# Tuning an antibody Fv against LepA

The starting design was an antibody Fv aimed at the GTP-binding protein LepA from Bacteroidota, or possibly a single domain of it. Every structure and binding effect described here was predicted, and none was measured.

Target sequence: MTTYIAQFTAKHQILQVEQNSIFIWRQESGAIDTSLLEDKIKRESALHFYELVAGEDYDINQEDILVTIEKTQAFSG

Starting design: VH: QVQLVQSGAEVKKPGASVKVSCKASGYIFGGYYIHWVRQAPGQGLEWMGYIYPANGVTKYNEKFKGKATMTSDTSASTAYMELSSLRSDDTAVYYCARNMEGDFLVMAYWGQGTTVTVSS VL: DIVMTQSPSTLSASVGDRVTITCKASQSIKKFLAWYQQKPGKAPKLLISDASTLQSGVPSRFSGSGSGTEFTLTISSLQPDDFATYFCQQTYYLSATFGQGTKLEIK

The two are predicted to dock like this:
Amino acid sequence: MTTYIAQFTAKHQILQVEQNSIFIWRQESGAIDTSLLEDKIKRESALHFYELVAGEDYDINQEDILVTIEKTQAFSG
Amino acid sequence: QVQLVQSGAEVKKPGASVKVSCKASGYIFGGYYIHWVRQAPGQGLEWMGYIYPANGVTKYNEKFKGKATMTSDTSASTAYMELSSLRSDDTAVYYCARNMEGDFLVMAYWGQGTTVTVSS
Amino acid sequence: DIVMTQSPSTLSASVGDRVTITCKASQSIKKFLAWYQQKPGKAPKLLISDASTLQSGVPSRFSGSGSGTEFTLTISSLQPDDFATYFCQQTYYLSATFGQGTKLEIK
Repeated sequence: MTTYIAQFTAKHQILQVEQNSIFIWRQESGAIDTSLLEDKIKRESALHFYELVAGEDYDINQEDILVTIEKTQAFSG
Repeated sequence: QVQLVQSGAEVKKPGASVKVSCKASGYIFGGYYIHWVRQAPGQGLEWMGYIYPANGVTKYNEKFKGKATMTSDTSASTAYMELSSLRSDDTAVYYCARNMEGDFLVMAYWGQGTTVTVSS
Repeated sequence: DIVMTQSPSTLSASVGDRVTITCKASQSIKKFLAWYQQKPGKAPKLLISDASTLQSGVPSRFSGSGSGTEFTLTISSLQPDDFATYFCQQTYYLSATFGQGTKLEIK
């Protein structure tokens, strides 16, 4: 099991808010499934945007979020 | 060990309210989501909403807006769910659940459930 | 609103049988599906996350598969401890949704 970090930018295409952050996960060393990673980041960013607007009146749909993965890194622990 | 211990069974009349508690131990309470899930007799599981205790942010299933109010007391490591204007069809078991590490929607740890019975 | 539909609603089986329970989502949820087991009078227990990831302590006879809109839970050789109700849950959208449940009974 190896720890990985992805640096990413997420932008809500309608609200025009952005998040620049990192996503941390563990997997066996090897290829990164970029599509799965983007989907996990979208979900995390949707939650972030929901909490940012402090709103039970705002529904955030991750399909409105564009994720760009800037860099991925493996750490040996 | 992560543990969620809920308050005991309640019997209420229509029109009353009830507040169910969920006391957490074995982890940093404010760092995880607490979900509330309802199960009417002989029925399936129904998600009611969540609270994030560190900042108090909530999200409710639309069905339960105006019916349920979710709060927490971080100093007591306890989450609460209050049901107002009780009706007979609010009779159910109510569960609290904590998310899995790394996934806020996957409910890895569950309280034992609190039975709320609403009858005249 | 996402609708999660399980089939069958009730399944009768014998110890040693291979059983399959199906969960269908009304729109794509990618691989973001969880499975829970619930015994009478008890809280649900998480079995599987991300469609196929077995939780620690869950017997290897349980497996999950699927993506998009169709998912299955399989028990390769049914044991007495496996008679319970099983629920799927989508974990993609911020508003969690459970399937209606599948009751697995002794034949």

Binder residues carry the prefix H: (heavy chain) or L: (light chain), while target residues have none. Numbering runs sequentially along each chain, without an antibody numbering scheme.

The Fv sat mainly along a helical stretch of the target, from Leu36 to Glu51. At one end, L:Lys30, L:Asp50 and H:Asp103 formed salt bridges with Asp39, Lys40 and Arg43, respectively, and L:Phe32 lay across all three and Leu36. Farther along, H:Tyr33, H:Phe104 and L:Leu94 gathered around Leu47, while the second heavy-chain loop, CDR-H2, met Tyr50 and Glu51. L:Tyr92 reached over to Gln62 and Glu63. This design was the first running best.

Step 1. H:K59L + L:K30Y was predicted to leave the binder holding the target less tightly, so it was dropped. H:Leu59 still rested on Tyr50 but could not keep the lysine's salt bridge with Asp59. L:Lys30 had both packed and paired with Asp39, whereas the tyrosine only grazed it and Glu63. Elsewhere, hydrogen bonds to Tyr50 and Glu51 vanished, and new contacts with Lys40 and Glu44 apparently did not compensate.

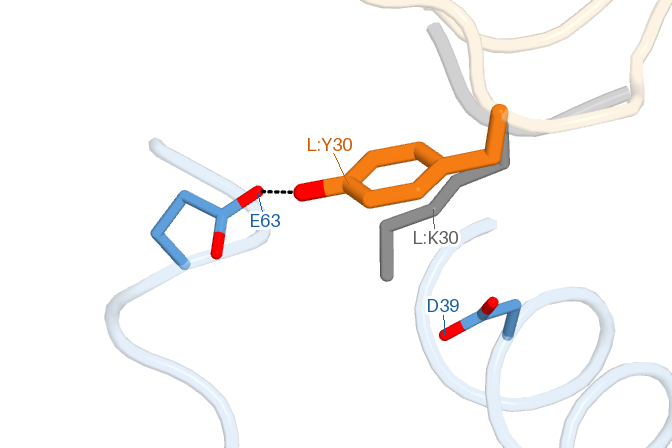
L:K30Y near Asp39 and Glu63, with the old side chain in gray, the new one in orange and target residues in blue. Here and below, any dashes link polar atoms that lie close in one sampled model; the text counts only contacts that most of the models share.

Step 2. The binder was altered by L:K30Y + L:Y92Q. Its modelled grip loosened, and the start remained the running best. L:Tyr30 again made little contact with Asp39. L:Gln92 kept the backbone hydrogen bond to Gln62 and added another, but gave up the tyrosine's packing there and its bond to Glu63. The mutation shared with step 1 was a natural suspect, though it was never tested alone.

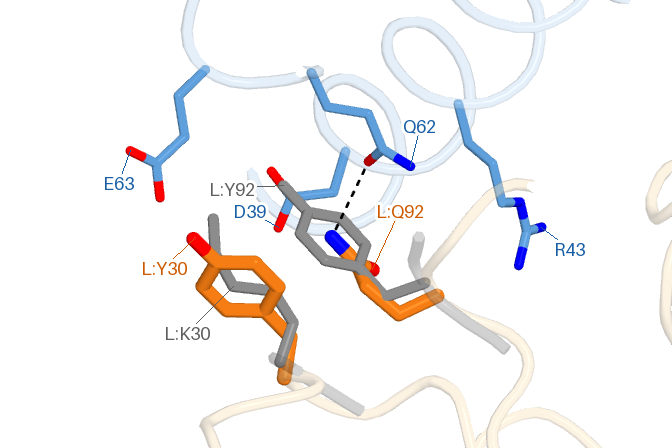
L:K30Y + L:Y92Q with Asp39, Arg43, Gln62 and Glu63.

Step 3. The H:T58S + H:K59G variant's affinity was estimated to be close to that of the running best, and it was not kept. Both positions let go of the target, losing a backbone hydrogen bond to Tyr50, packing on that ring and the Asp59 salt bridge. This edge of the interface seemed to contribute little.

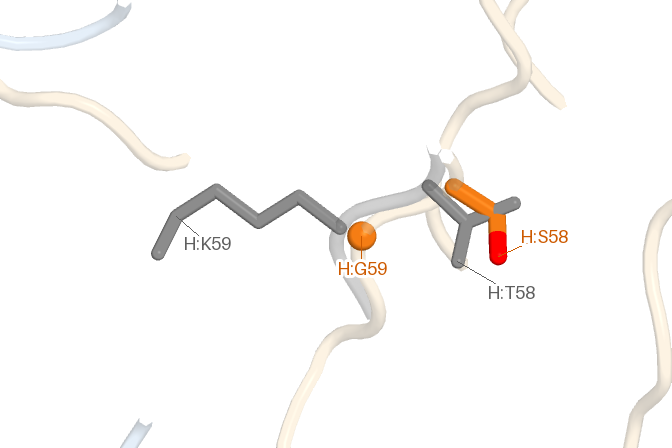
H:T58S + H:K59G, with the old binder laid onto the new pose and no target residue near enough to draw.

Step 4. Carrying H:Y52N, the binder was expected to bind more readily, and it became the running best. The tyrosine had made no lasting contact, but the shorter asparagine hydrogen-bonded to Glu51. H:Asn55 gained a bond to the same glutamate, and H:Tyr33 packed against it. A compact amide probably suited the space beside this carboxylate better than a bulky ring.

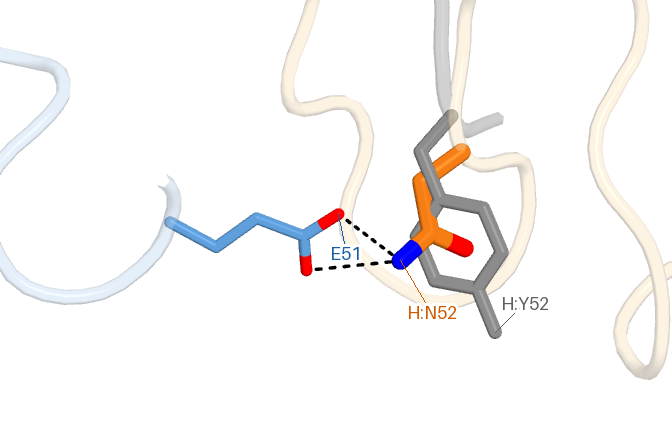
H:Y52N beside Glu51.

Step 5. The binder with H:Y33E + L:Y93D was a stronger predicted hit than the running best, and both mutations were carried forward. The contacts did not explain why. H:Glu33 gave up the tyrosine's packing on Leu47 and Glu51 and its hydrogen bond to the latter, leaving two negative charges close together. L:Asp93, like the tyrosine before it, only brushed the target around Gln62. Neither mutation could be credited separately.

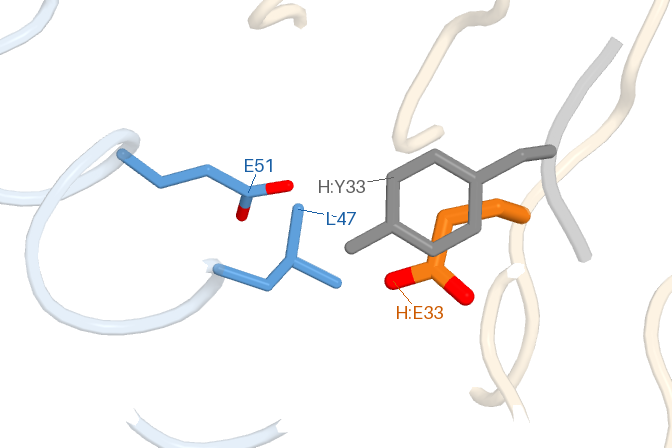
H:Y33E with Leu47 and Glu51.

Step 6. Once H:G102N was introduced, the computed interaction stayed about as strong, and the glycine was retained. It had hovered at the target's surface, whereas asparagine leaned on Phe23 and hydrogen-bonded to the backbone of Ile24, both in a strand. Even with salt bridges to Asp57 and Asp59 appearing elsewhere, more contact brought no clear benefit.

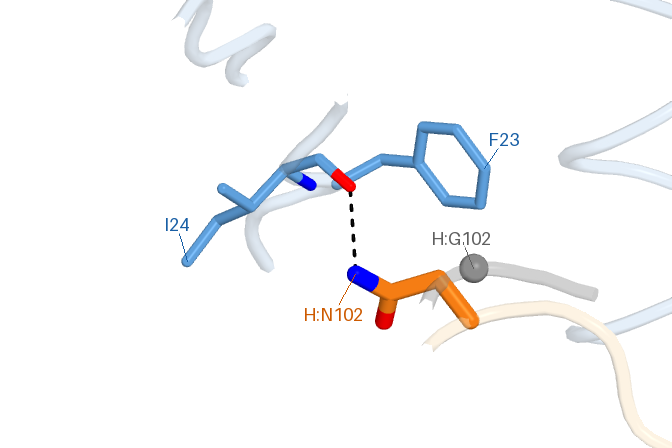
H:G102N next to Phe23 and Ile24.

Step 7. By prediction, L:F32T left the binder attached less tightly, and it was set aside. The phenyl ring had covered Asp39, Lys40 and Arg43, while threonine scarcely reached Arg43. Charged side chains have carbon stems that offer a packing surface, and threonine was probably too short to use them.

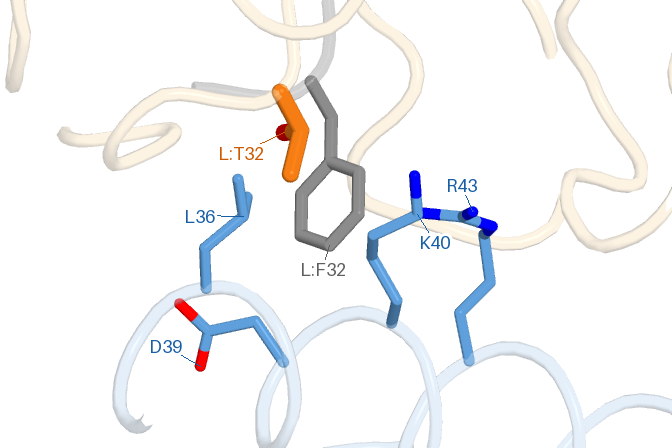
L:F32T facing Leu36, Asp39, Lys40 and Arg43.

Step 8. The binder was changed by H:Y50L + H:D103P. Its predicted grip loosened sharply, and the pair was discarded. In the running best, H:Tyr50 packed against Leu47 and hydrogen-bonded to Glu51, while H:Asp103 paired with both Lys40 and Arg43. The variant could not be placed reliably on the target, so its contacts were unknown. Losing the aspartate's charge, or constraining CDR-H3 with proline, were plausible causes, but the leucine may have contributed too.

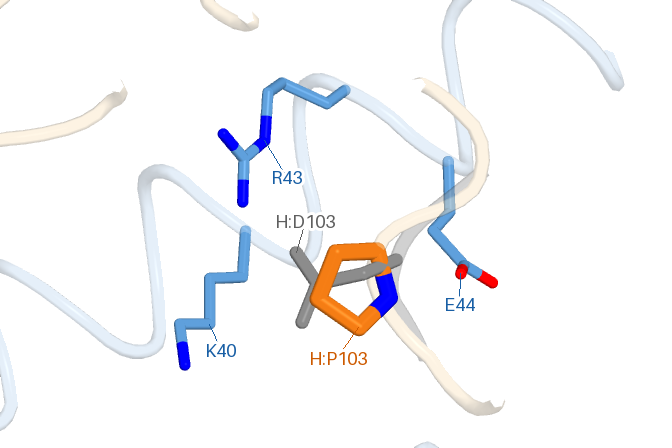
H:D103P with Lys40, Arg43 and Glu44.

Step 9. The H:G102P + L:K30G variant's affinity was estimated to be far lower than that of the running best, which stayed in place. H:Pro102 settled against Phe23, but L:Gly30 lost the lysine's packing on Asp39 and its salt bridges to Asp39 and Glu63. The cost could have come from that gap, from proline restricting the backbone beside H:Asp103, or from both.

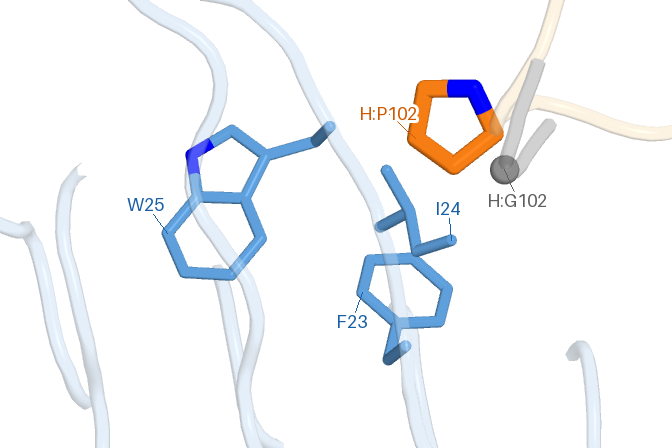
H:G102P alongside Phe23, Ile24 and Trp25.

Step 10. Given H:Y50D, the binder was expected to bind much as before, and the mutation was not adopted. Aspartate lost the tyrosine's contacts with Leu47 and Glu51. Meanwhile, H:Phe104 gained packing on Glu44 and L:Thr91 a hydrogen bond to Arg43, perhaps offsetting the loss. That H:Tyr50 was replaceable pointed toward H:D103P as the larger problem in step 8.

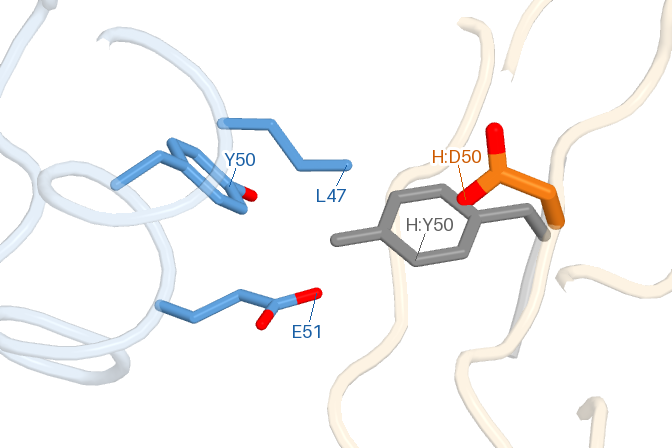
H:Y50D with the target's Leu47, Tyr50 and Glu51.

Step 11. The binder with H:V57I + H:F104K was predicted to be a comparable hit to the running best, and did not replace it. Isoleucine touched Glu51 as valine had. H:Lys104 preserved the phenylalanine's backbone hydrogen bond to Glu44 and its contact with Leu47, adding packing and a salt bridge with Glu44. Lysine's long carbon chain may have stood in for the ring.

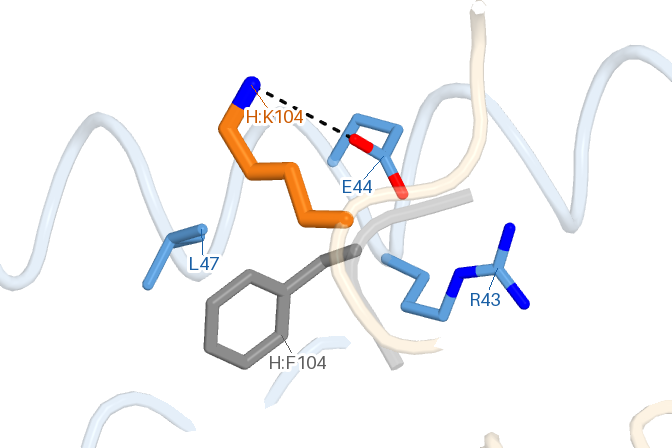
H:F104K among Arg43, Glu44 and Leu47.

Step 12. Once L:K30L + L:Y92N was introduced, the modelled interaction persisted at similar strength, so the running best was unchanged. L:Asn92 held the backbone hydrogen bond to Gln62 but shed the tyrosine's other contacts. L:Leu30 lost the lysine's salt bridges yet still packed against Asp39, which neither tyrosine nor glycine had managed. Fit may therefore have mattered more than charge there, although every mutation at that position came with a partner.

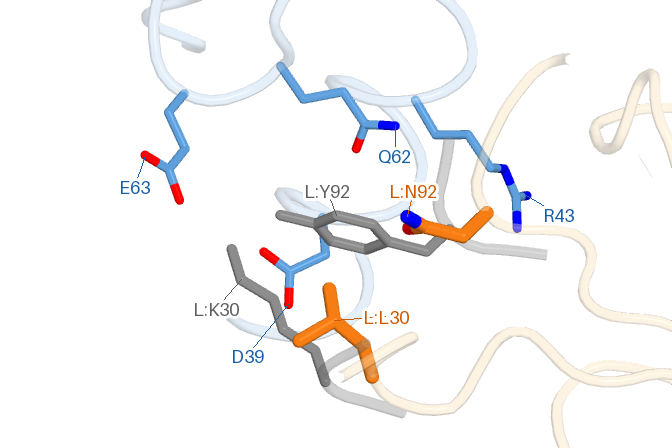
L:K30L + L:Y92N with Asp39, Arg43, Gln62 and Glu63.

Step 13. H:D103R was predicted to leave the binder holding on far less tightly, and it was rejected. It replaced the aspartate that bridged Lys40 and Arg43 with a larger, positive side chain, and no dependable bound arrangement emerged. Lost salt bridges and charge repulsion were the likely reasons. As a single mutation, it gave the clearest evidence that this position mattered.

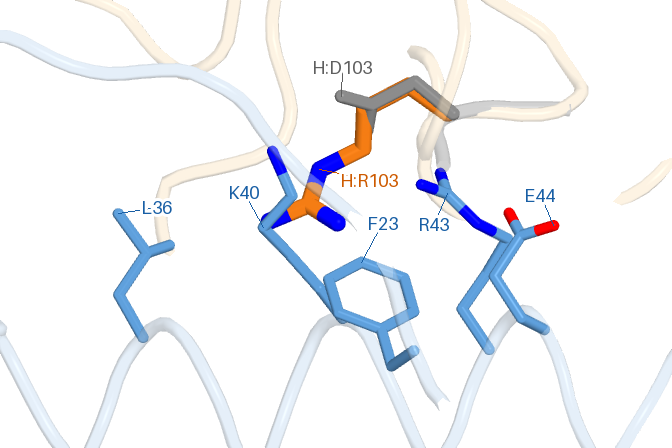
The H:D103R variant laid onto the earlier design's pose, with Phe23, Leu36, Lys40, Arg43 and Glu44.

Step 14. The binder was modified by L:L94W. Its computed grip stayed roughly as it was, and the leucine was kept. In the running best, that leucine lay against Tyr50, while tryptophan reached both Tyr50 and Leu47. The salt bridge from H:Lys59 to Asp59 returned, but L:Tyr92 stopped packing on Gln62. The site seemed to accept extra bulk without rewarding it.

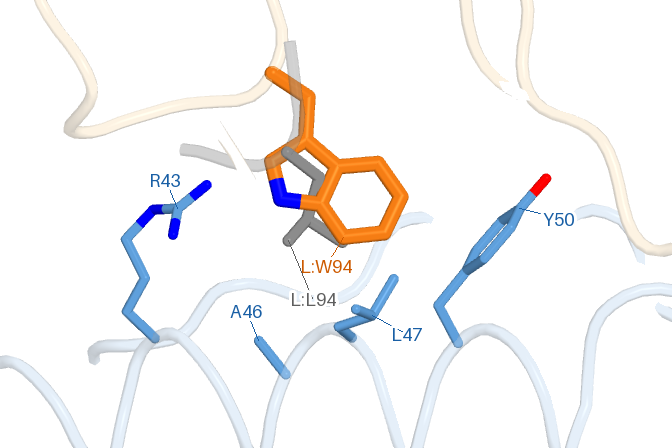
L:L94W near Arg43, Ala46, Leu47 and Tyr50.

Step 15. The H:G102D variant's affinity was estimated to be near that of the running best, so glycine stayed again. Aspartate added packing against Trp25, and H:Lys65 gained a salt bridge to Asp57. As with asparagine, reaching toward this part of the target made little apparent difference.

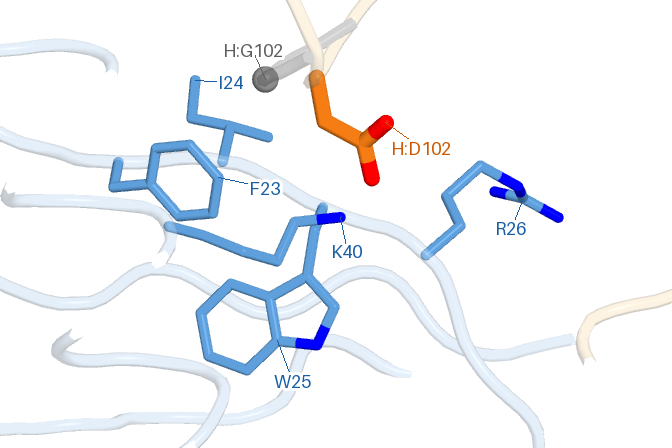
H:G102D with Phe23, Ile24, Trp25, Arg26 and Lys40.

Step 16. Bearing L:F32L, the binder was expected to bind more readily, and it became the running best. Leucine kept the packing on Asp39 and Lys40 but no longer covered Arg43, which gained a backbone hydrogen bond with H:Gly102. L:Lys30 lost its salt bridge to Glu63. Leucine may have been long enough to reach the helix, unlike threonine, while leaving Arg43 more room than phenylalanine had.

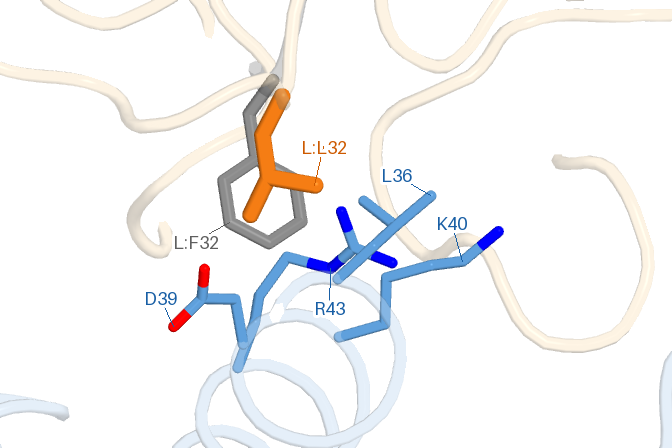
L:F32L facing Leu36, Asp39, Lys40 and Arg43.

The best design overall was the step 16 variant, which carried H:Y33E + H:Y52N + L:F32L + L:Y93D. It was predicted to bind far better than the start, and its interface was modelled with confidence.

Final design: VH: QVQLVQSGAEVKKPGASVKVSCKASGYIFGGYEIHWVRQAPGQGLEWMGYINPANGVTKYNEKFKGKATMTSDTSASTAYMELSSLRSDDTAVYYCARNMEGDFLVMAYWGQGTTVTVSS VL: DIVMTQSPSTLSASVGDRVTITCKASQSIKKLLAWYQQKPGKAPKLLISDASTLQSGVPSRFSGSGSGTEFTLTISSLQPDDFATYFCQQTYDLSATFGQGTKLEIK

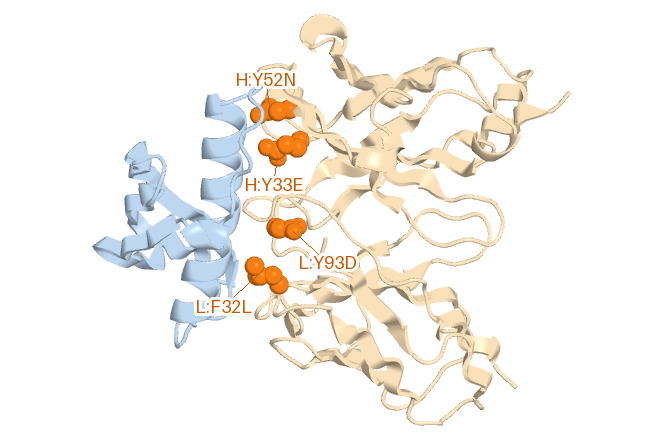
The whole final complex, with the target in pale blue, the binder in pale orange and side chains that differ from the start as orange spheres.

So what did this target want from a binder? Above all, the predictions favored an aspartate at H:103, facing Lys40 and Arg43. Nearby, they preferred a medium-sized hydrophobic side chain at L:32 and, less certainly, one at L:30 able to pack against Asp39, such as lysine or leucine. Around Glu51 they favored compact hydrogen-bond donors, with H:Asn52 joined by H:Asn55. H:Glu33 and L:Asp93 were favored as a pair, for reasons that remained unclear.

The patch around Leu47 and Tyr50 was more forgiving, accepting leucine or tryptophan at L:94 and phenylalanine or lysine at H:104. Extra contacts from H:102 earned no clear gain. The predictions argued against arginine at H:103 and a side chain as short as threonine at L:32. On the weaker evidence of paired mutations, they also disfavored proline at H:102 or H:103, and tyrosine or glycine at L:30.